User: How does a small protein grip a site where greasy side chains, which tend to avoid water, lie among charges and backbone groups that need polar partners? The target is a PqqD family protein from Sulfolobaceae, and the binder is a 94-residue minibinder.

Target: MELKKRIKLKEEKFGVVVFDTETEKVFVTNNIGKEIIEKLKEGKNLNQIVDELVKEYEEDSEQIRKDVNEFIEQLKKMDLVKE

Starting binder: GRFNKFSELNRRLNEIMEEVQKVKREGKGDENEELLDFLEESAEELEEEIEKAEEKTEDEDDIAILEVLLEIAEFILEMIEQVRREIRRRRRSQ

Reply: It has to cover the nonpolar surface while replacing the hydrogen bonds that polar groups lose when water leaves. Every structure and change in binding described here is a computed prediction, not an experimental observation. Each trial makes one or more swaps in the best design so far, called the baseline.

User: What does S7A do?

Reply: Binder Ser7, in helix 1, rests against target Gln74. Computed binding is essentially unchanged, so the starting design remains the baseline. Alanine touches Gln74 too, which suggests that the serine hydroxyl contributes little.

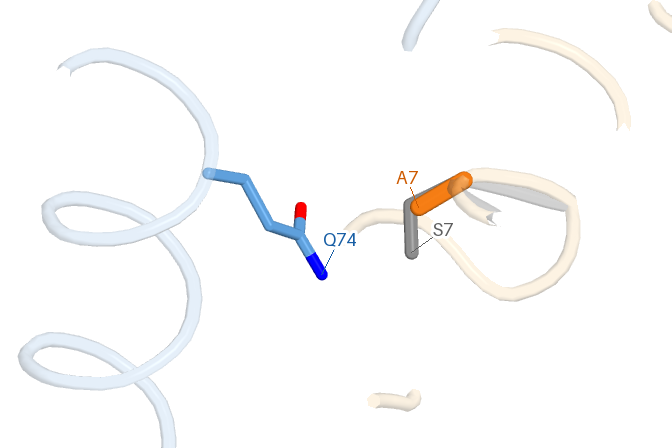
S7A is shown beside target Gln74, with the old side chain gray, the new one orange and the target residue blue. Dashes in these pictures mark polar contacts in a single prediction; a bond that most other predictions lack is treated as absent in the text.

User: What about F3E+Q21L?

Reply: Binder Phe3, in the opening loop, nestles among target Ile32, Ile36, Asp67, Val68 and Phe71, and its backbone hydrogen-bonds to target Thr29. Binder Gln21, in helix 1, hydrogen-bonds to target Glu24. The pair brings a large predicted loss, with no reliable bound arrangement. Putting a charge into mostly greasy surroundings is a plausible cause, though leucine also gives up a hydrogen-bonding group.

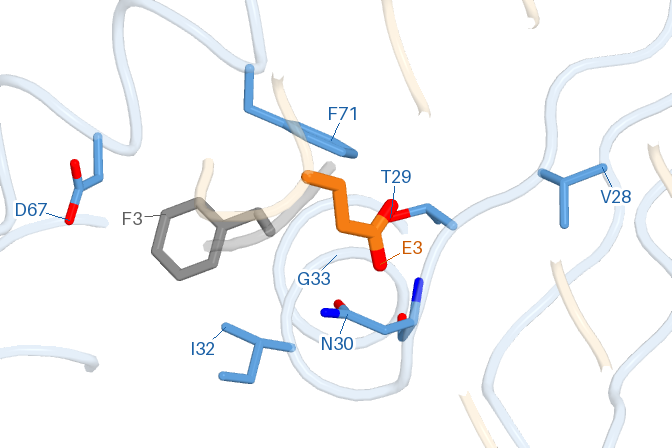
F3E is overlaid on the earlier design's pose, with target Val28, Thr29, Asn30, Ile32, Gly33, Asp67 and Phe71.

User: And E18Y+M79W?

Reply: Binder Glu18, in helix 1, forms a salt bridge with target Lys25, while binder Met79, in helix 3, only grazes target Glu24. The calculation strongly disfavors this trial and cannot place the binder with confidence. Losing the charge pair, accommodating two bulky rings, or both could be responsible.

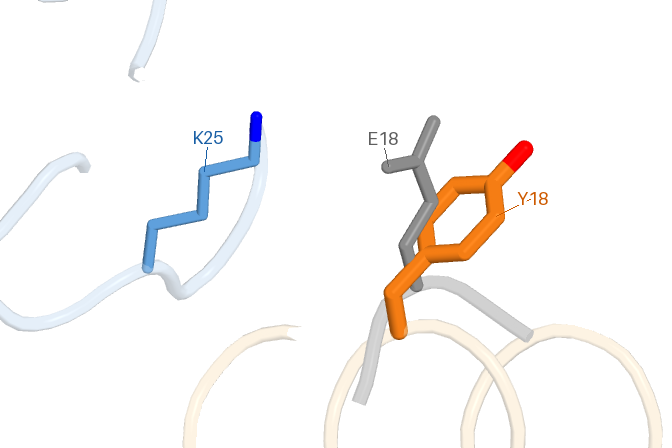
E18Y is shown with target Lys25.

User: How does F3K+N4H fare?

Reply: Binder Phe3 lies in its largely nonpolar patch, and its loop neighbor Asn4 touches target Phe27 and Phe71. Computed binding goes down sharply, leaving no trustworthy contacts to inspect. A positive charge may replace the ring no better than a negative one, but the histidine could share the blame.

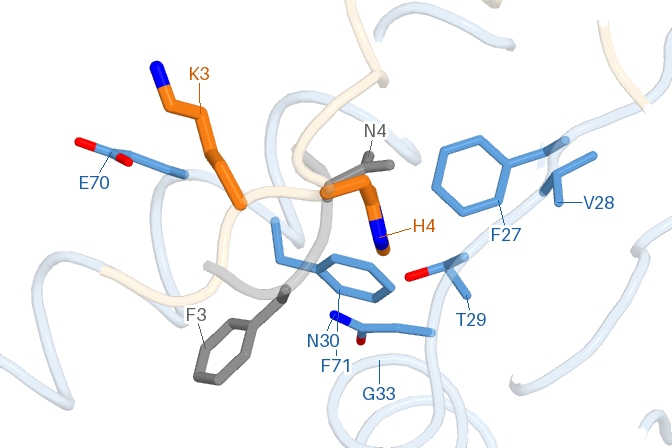
F3K+N4H is overlaid on the earlier design's pose, with target Phe27, Val28, Thr29, Asn30, Gly33, Glu70 and Phe71.

User: What happens with F75V?

Reply: Binder Phe75, in helix 3, has no lasting contact with the target. Predicted binding stays about level, and the swap is not kept. Valine makes no lasting contact either, so the interface appears not to need a ring here.

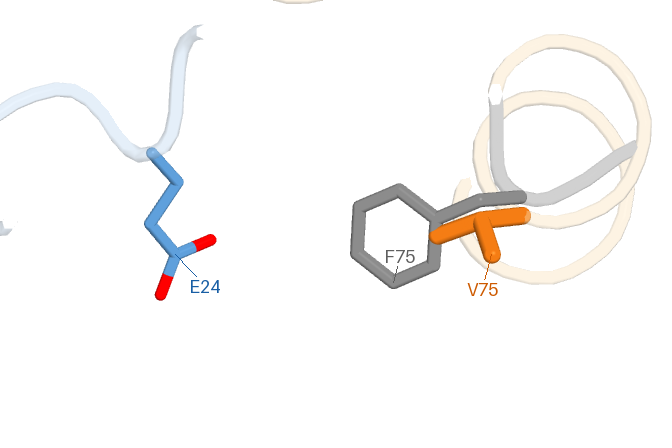
F75V is shown with target Glu24.

User: And F3Q+N4S?

Reply: These replace binder Phe3 and Asn4, which both lean on target Phe71. The result is a large predicted loss, and the binder's placement becomes uncertain. Both new side chains are neutral, so added charge cannot explain this one. Loss of the ring's nonpolar surface would fit, although the serine's effect is not separated out.

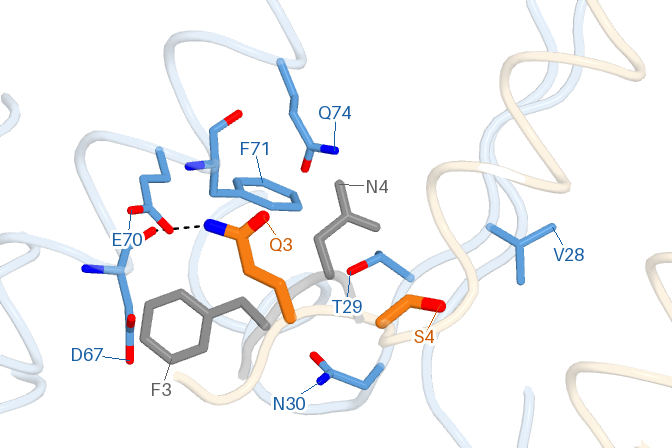
F3Q+N4S is shown with target Val28, Thr29, Asn30, Asp67, Glu70, Phe71 and Gln74.

User: What does I65V do?

Reply: Binder Ile65, in helix 3, sits against target Phe14, Val28 and Asn30. The swap is predicted to boost binding greatly and becomes the baseline. Valine, one carbon smaller, keeps those partners and adds target Thr29.

The opening loop also rearranges. Binder Arg2 and Phe3 lose their backbone hydrogen bonds to target Asn30 and Thr29, respectively. Arg2 trades its salt bridge with target Asp67 for a backbone hydrogen bond and meets target Tyr57, while the backbone of binder Gly1 also bonds to Asp67. The smaller side chain may let the helix seat more snugly, with the loop adjusting in turn.

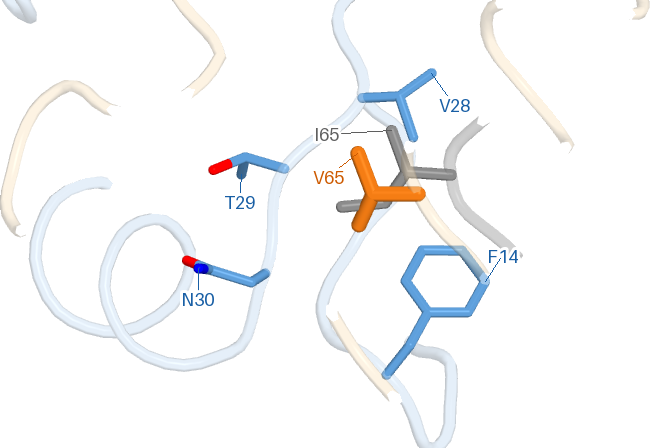
I65V is shown with target Phe14, Val28, Thr29 and Asn30.

User: What about F3T+N10A?

Reply: Binder Phe3 now occupies a pocket of target Ile32, Leu53, Tyr57, Glu59, Ile64 and Asp67. Binder Asn10, in helix 1, touches target Phe27 and Val28 and hydrogen-bonds to the latter's backbone. Computed binding goes down steeply, and no dependable pose emerges. Threonine probably underfills the pocket, and alanine cannot make the side-chain hydrogen bond, so either swap could matter.

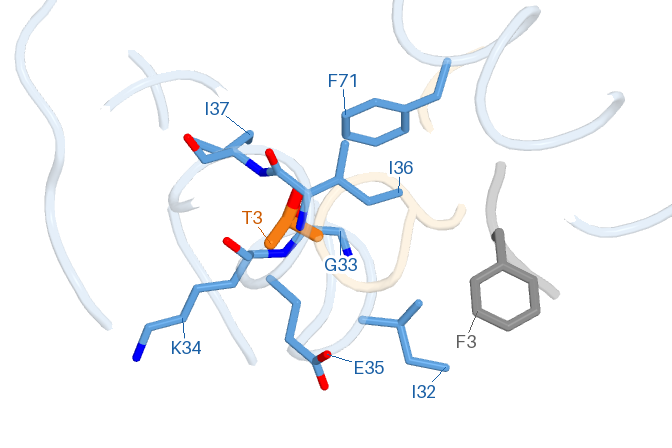
F3T is overlaid on the earlier design's pose, with target Ile32 through Ile37 and Phe71.

User: How does F3M+N14H fare?

Reply: Binder Phe3 fills that pocket, while binder Asn14, in helix 1, touches target Lys25 and Met78 and hydrogen-bonds to the backbone of target Val26. The pair is strongly disfavored by the calculation. Methionine no longer reaches target Leu53 or Glu59 and loses the backbone bond to target Asp67. Histidine keeps its neighbors but not the Val26 bond. Both losses may contribute, and a regained salt bridge from binder Glu18 to target Lys25 does not make up for them.

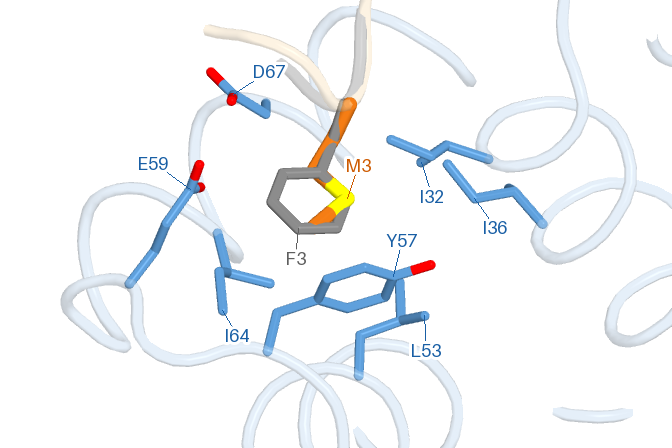
F3M is shown with target Ile32, Ile36, Leu53, Tyr57, Glu59, Ile64 and Asp67.

User: And V68A?

Reply: The binder's Val68, in helix 3, presses against target Phe14 and Val28. This swap alone gives a large predicted loss, with no convincing bound pose. Alanine is probably too short to cover that greasy patch. Trimming a side chain suits binder position 65, but this deeper cut one turn away seems to remove needed packing.

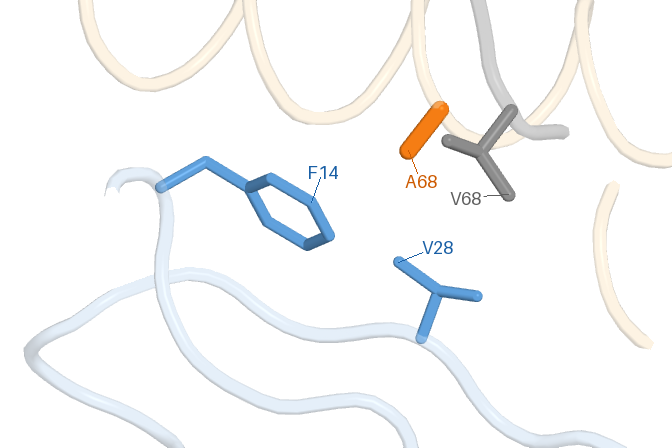
V68A is shown with target Phe14 and Val28.

User: What happens with T57A+F75Y?

Reply: Neither binder Thr57, in a loop, nor binder Phe75 consistently touches the target. Together the swaps give a predicted gain, and both join the baseline. The new residues make no consistent contact either. Elsewhere, binder Ser7 picks up target Phe71, and binder Arg11 shifts from target Gln74 to Lys77, despite the like charge. These contacts do not clearly explain the gain, and neither swap can be credited alone.

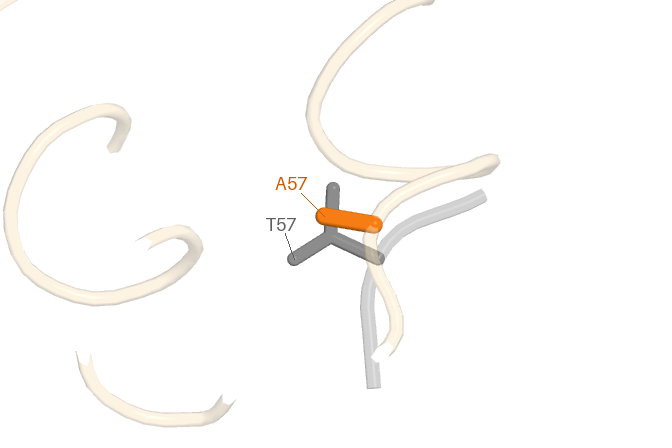
T57A is shown with no target residue near enough to draw.

User: What about N14H+D61T?

Reply: Binder Asn14 bonds to the backbone of target Val26. Binder Asp61, in helix 3, touches target Phe14 and hydrogen-bonds to target Asn31. The swaps are predicted to diminish binding greatly. Both new residues keep their packing but lose those hydrogen bonds, and binder Leu69 slips off target Val28. Contact alone seems a poor substitute for a well-aligned polar group, though the cost cannot be divided between the swaps.

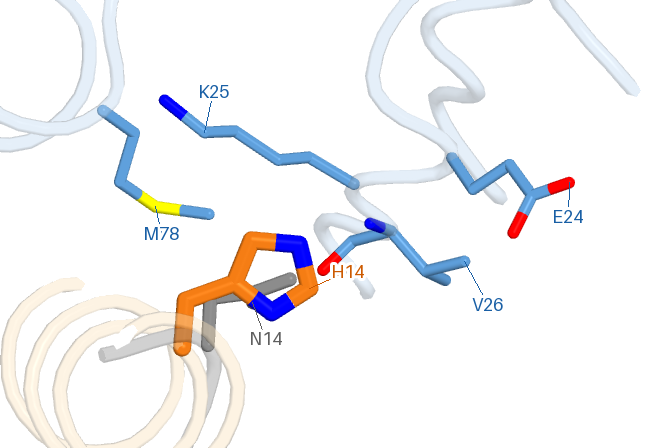
N14H is shown with target Glu24, Lys25, Val26 and Met78.

User: What does F3M do by itself?

Reply: In this baseline, binder Phe3 touches target Ile32, Tyr57, Glu59, Ile64 and Asp67, with a backbone bond to Asp67. Computed binding falls a long way. Methionine contacts only target Ile32, Ile36 and Asp67, without that bond, and binder Ser7 and Asn10 lose some packing too. Being hydrophobic is apparently not enough, and the pocket likely prefers a flat, rigid ring to a flexible chain.

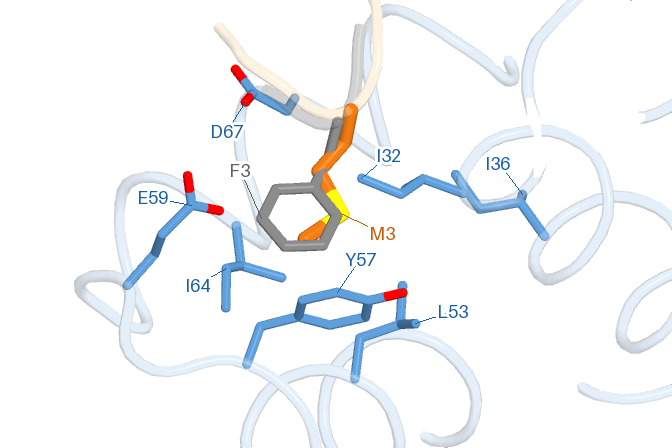
F3M is shown with target Ile32, Ile36, Leu53, Tyr57, Glu59, Ile64 and Asp67.

User: And S7L+Q21M?

Reply: Binder Ser7 now touches target Phe27, Phe71 and Gln74, and binder Gln21 hydrogen-bonds to target Glu24. The calculation favors the pair, which is carried into the baseline. Leucine keeps serine's partners and adds target Glu70, while methionine has no persistent contact. Binder Asn4 gives up some packing and gains a hydrogen bond to target Asp67. Better coverage of the target's aromatic rings by leucine is a reasonable explanation, consistent with little changing for small alanine, but leucine is not tested alone.

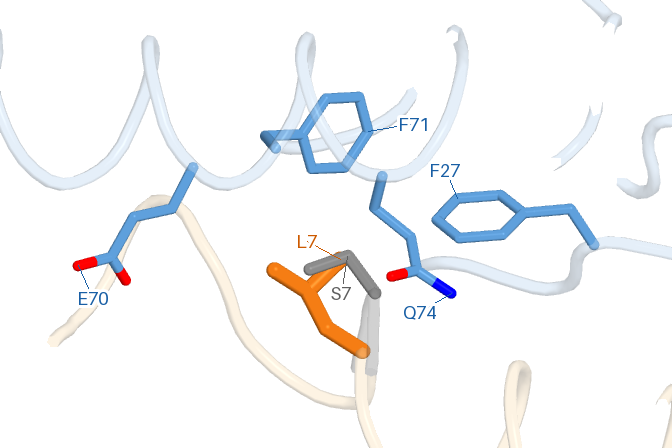
S7L is shown with target Phe27, Glu70, Phe71 and Gln74.

User: What does F3E do by itself?

Reply: Binder Phe3 sits among target Ile32, Leu53, Tyr57, Glu59, Ile64 and Asp67. The predicted loss is large. Glutamate lies against target Ile32, Gly33 and Phe71, close to the negative charge of Asp67, and binder Arg2 loses its hold on target Tyr57 and its backbone bond to Asp67. Repulsion probably adds to the problem shared by all the replacements here, the missing ring.

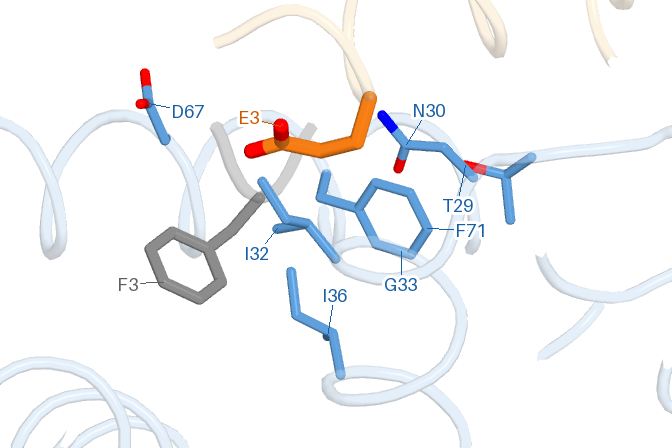
F3E is shown with the old binder overlaid on the new pose, near target Thr29, Asn30, Ile32, Gly33, Ile36, Asp67 and Phe71.

User: How does K5L fare?

Reply: Binder Lys5, in the opening loop, only brushes target Thr29 and Asn30. Computed binding goes down, though less than with the Phe3 swaps. Leucine finds no stable partner, and binder Arg2 and Phe3 both leave target Tyr57, with Phe3 also losing target Leu53. The swap may act indirectly by shifting the loop, even though Arg2 regains its salt bridge with target Asp67.

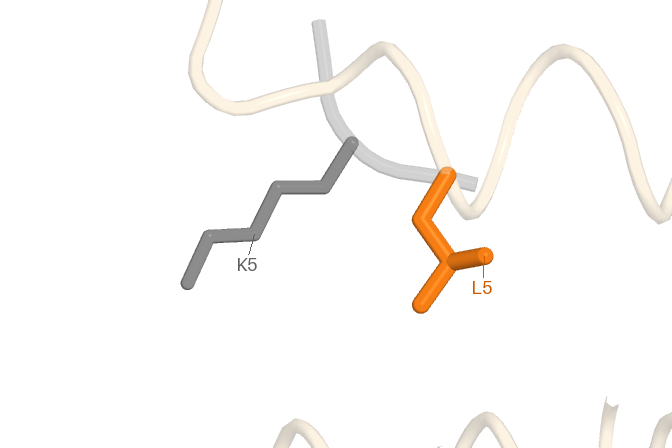
K5L is shown with the old binder overlaid on the new pose and no target residue near enough to draw.

User: What about R11F+D61I?

Reply: Binder Arg11, in helix 1, makes glancing contact with target Gln74, and binder Asp61 touches target Phe14 while bonding to target Asn31. This trial is heavily disfavored by the calculation. Phenylalanine reaches target Lys77 and Met78, and isoleucine keeps Phe14, but the Asn31 bond disappears, as do the backbone bonds from binder Arg2 and Phe3 to target Asp67. The added greasy contact may not repay those losses, though neither swap is isolated.

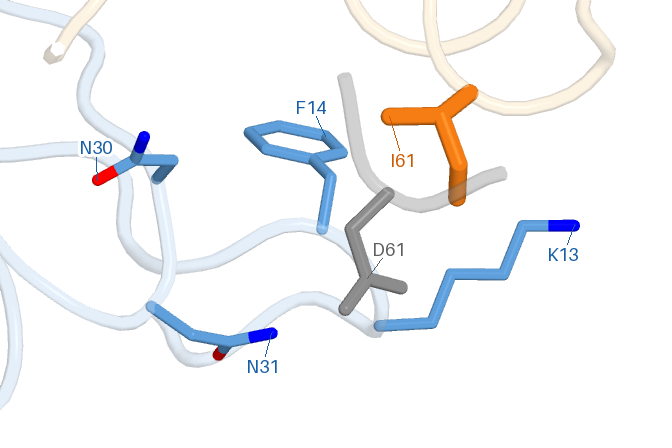
D61I is shown with target Lys13, Phe14, Asn30 and Asn31.

User: Which design comes out best overall?

Reply: The one carrying S7L+Q21M+T57A+I65V+F75Y, which shows a large predicted gain over the start and a confidently modelled interface.

Final binder: GRFNKFLELNRRLNEIMEEVMKVKREGKGDENEELLDFLEESAEELEEEIEKAEEKAEDEDDIAVLEVLLEIAEYILEMIEQVRREIRRRRRSQ

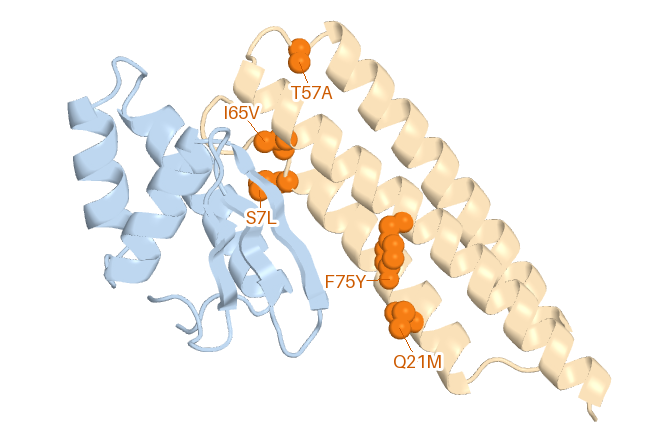
The whole final complex is shown with the target pale blue, the binder pale orange and the side chains that differ from the start as orange spheres.

User: So what does this target want from a binder?

Reply: In the opening loop, the predictions favor phenylalanine at binder position 3, in the pocket lined by target Ile32, Leu53, Tyr57 and Ile64. Polar residues flank it: binder Arg2 pairs with target Glu59, and binder Asn4 bonds to target Asp67 and Glu70.

On helix 3, they favor compact nonpolar side chains, with valine at binder positions 65 and 68 covering target Phe14 and Val28. On helix 1, leucine at position 7 appears to suit target Phe27 and Phe71. The amides of binder Asn10 and Asn14 match the backbone of target Val28 and Val26, and binder Asp61 supplies a partner for target Asn31. Support for positions 7, 10, 14 and 61 is less direct, since it comes from paired swaps.

The predictions argue against charged, polar or flexible replacements for binder Phe3, alanine at position 68, leucine at position 5 and, more tentatively, trading well-placed hydrogen bonds for extra bulk.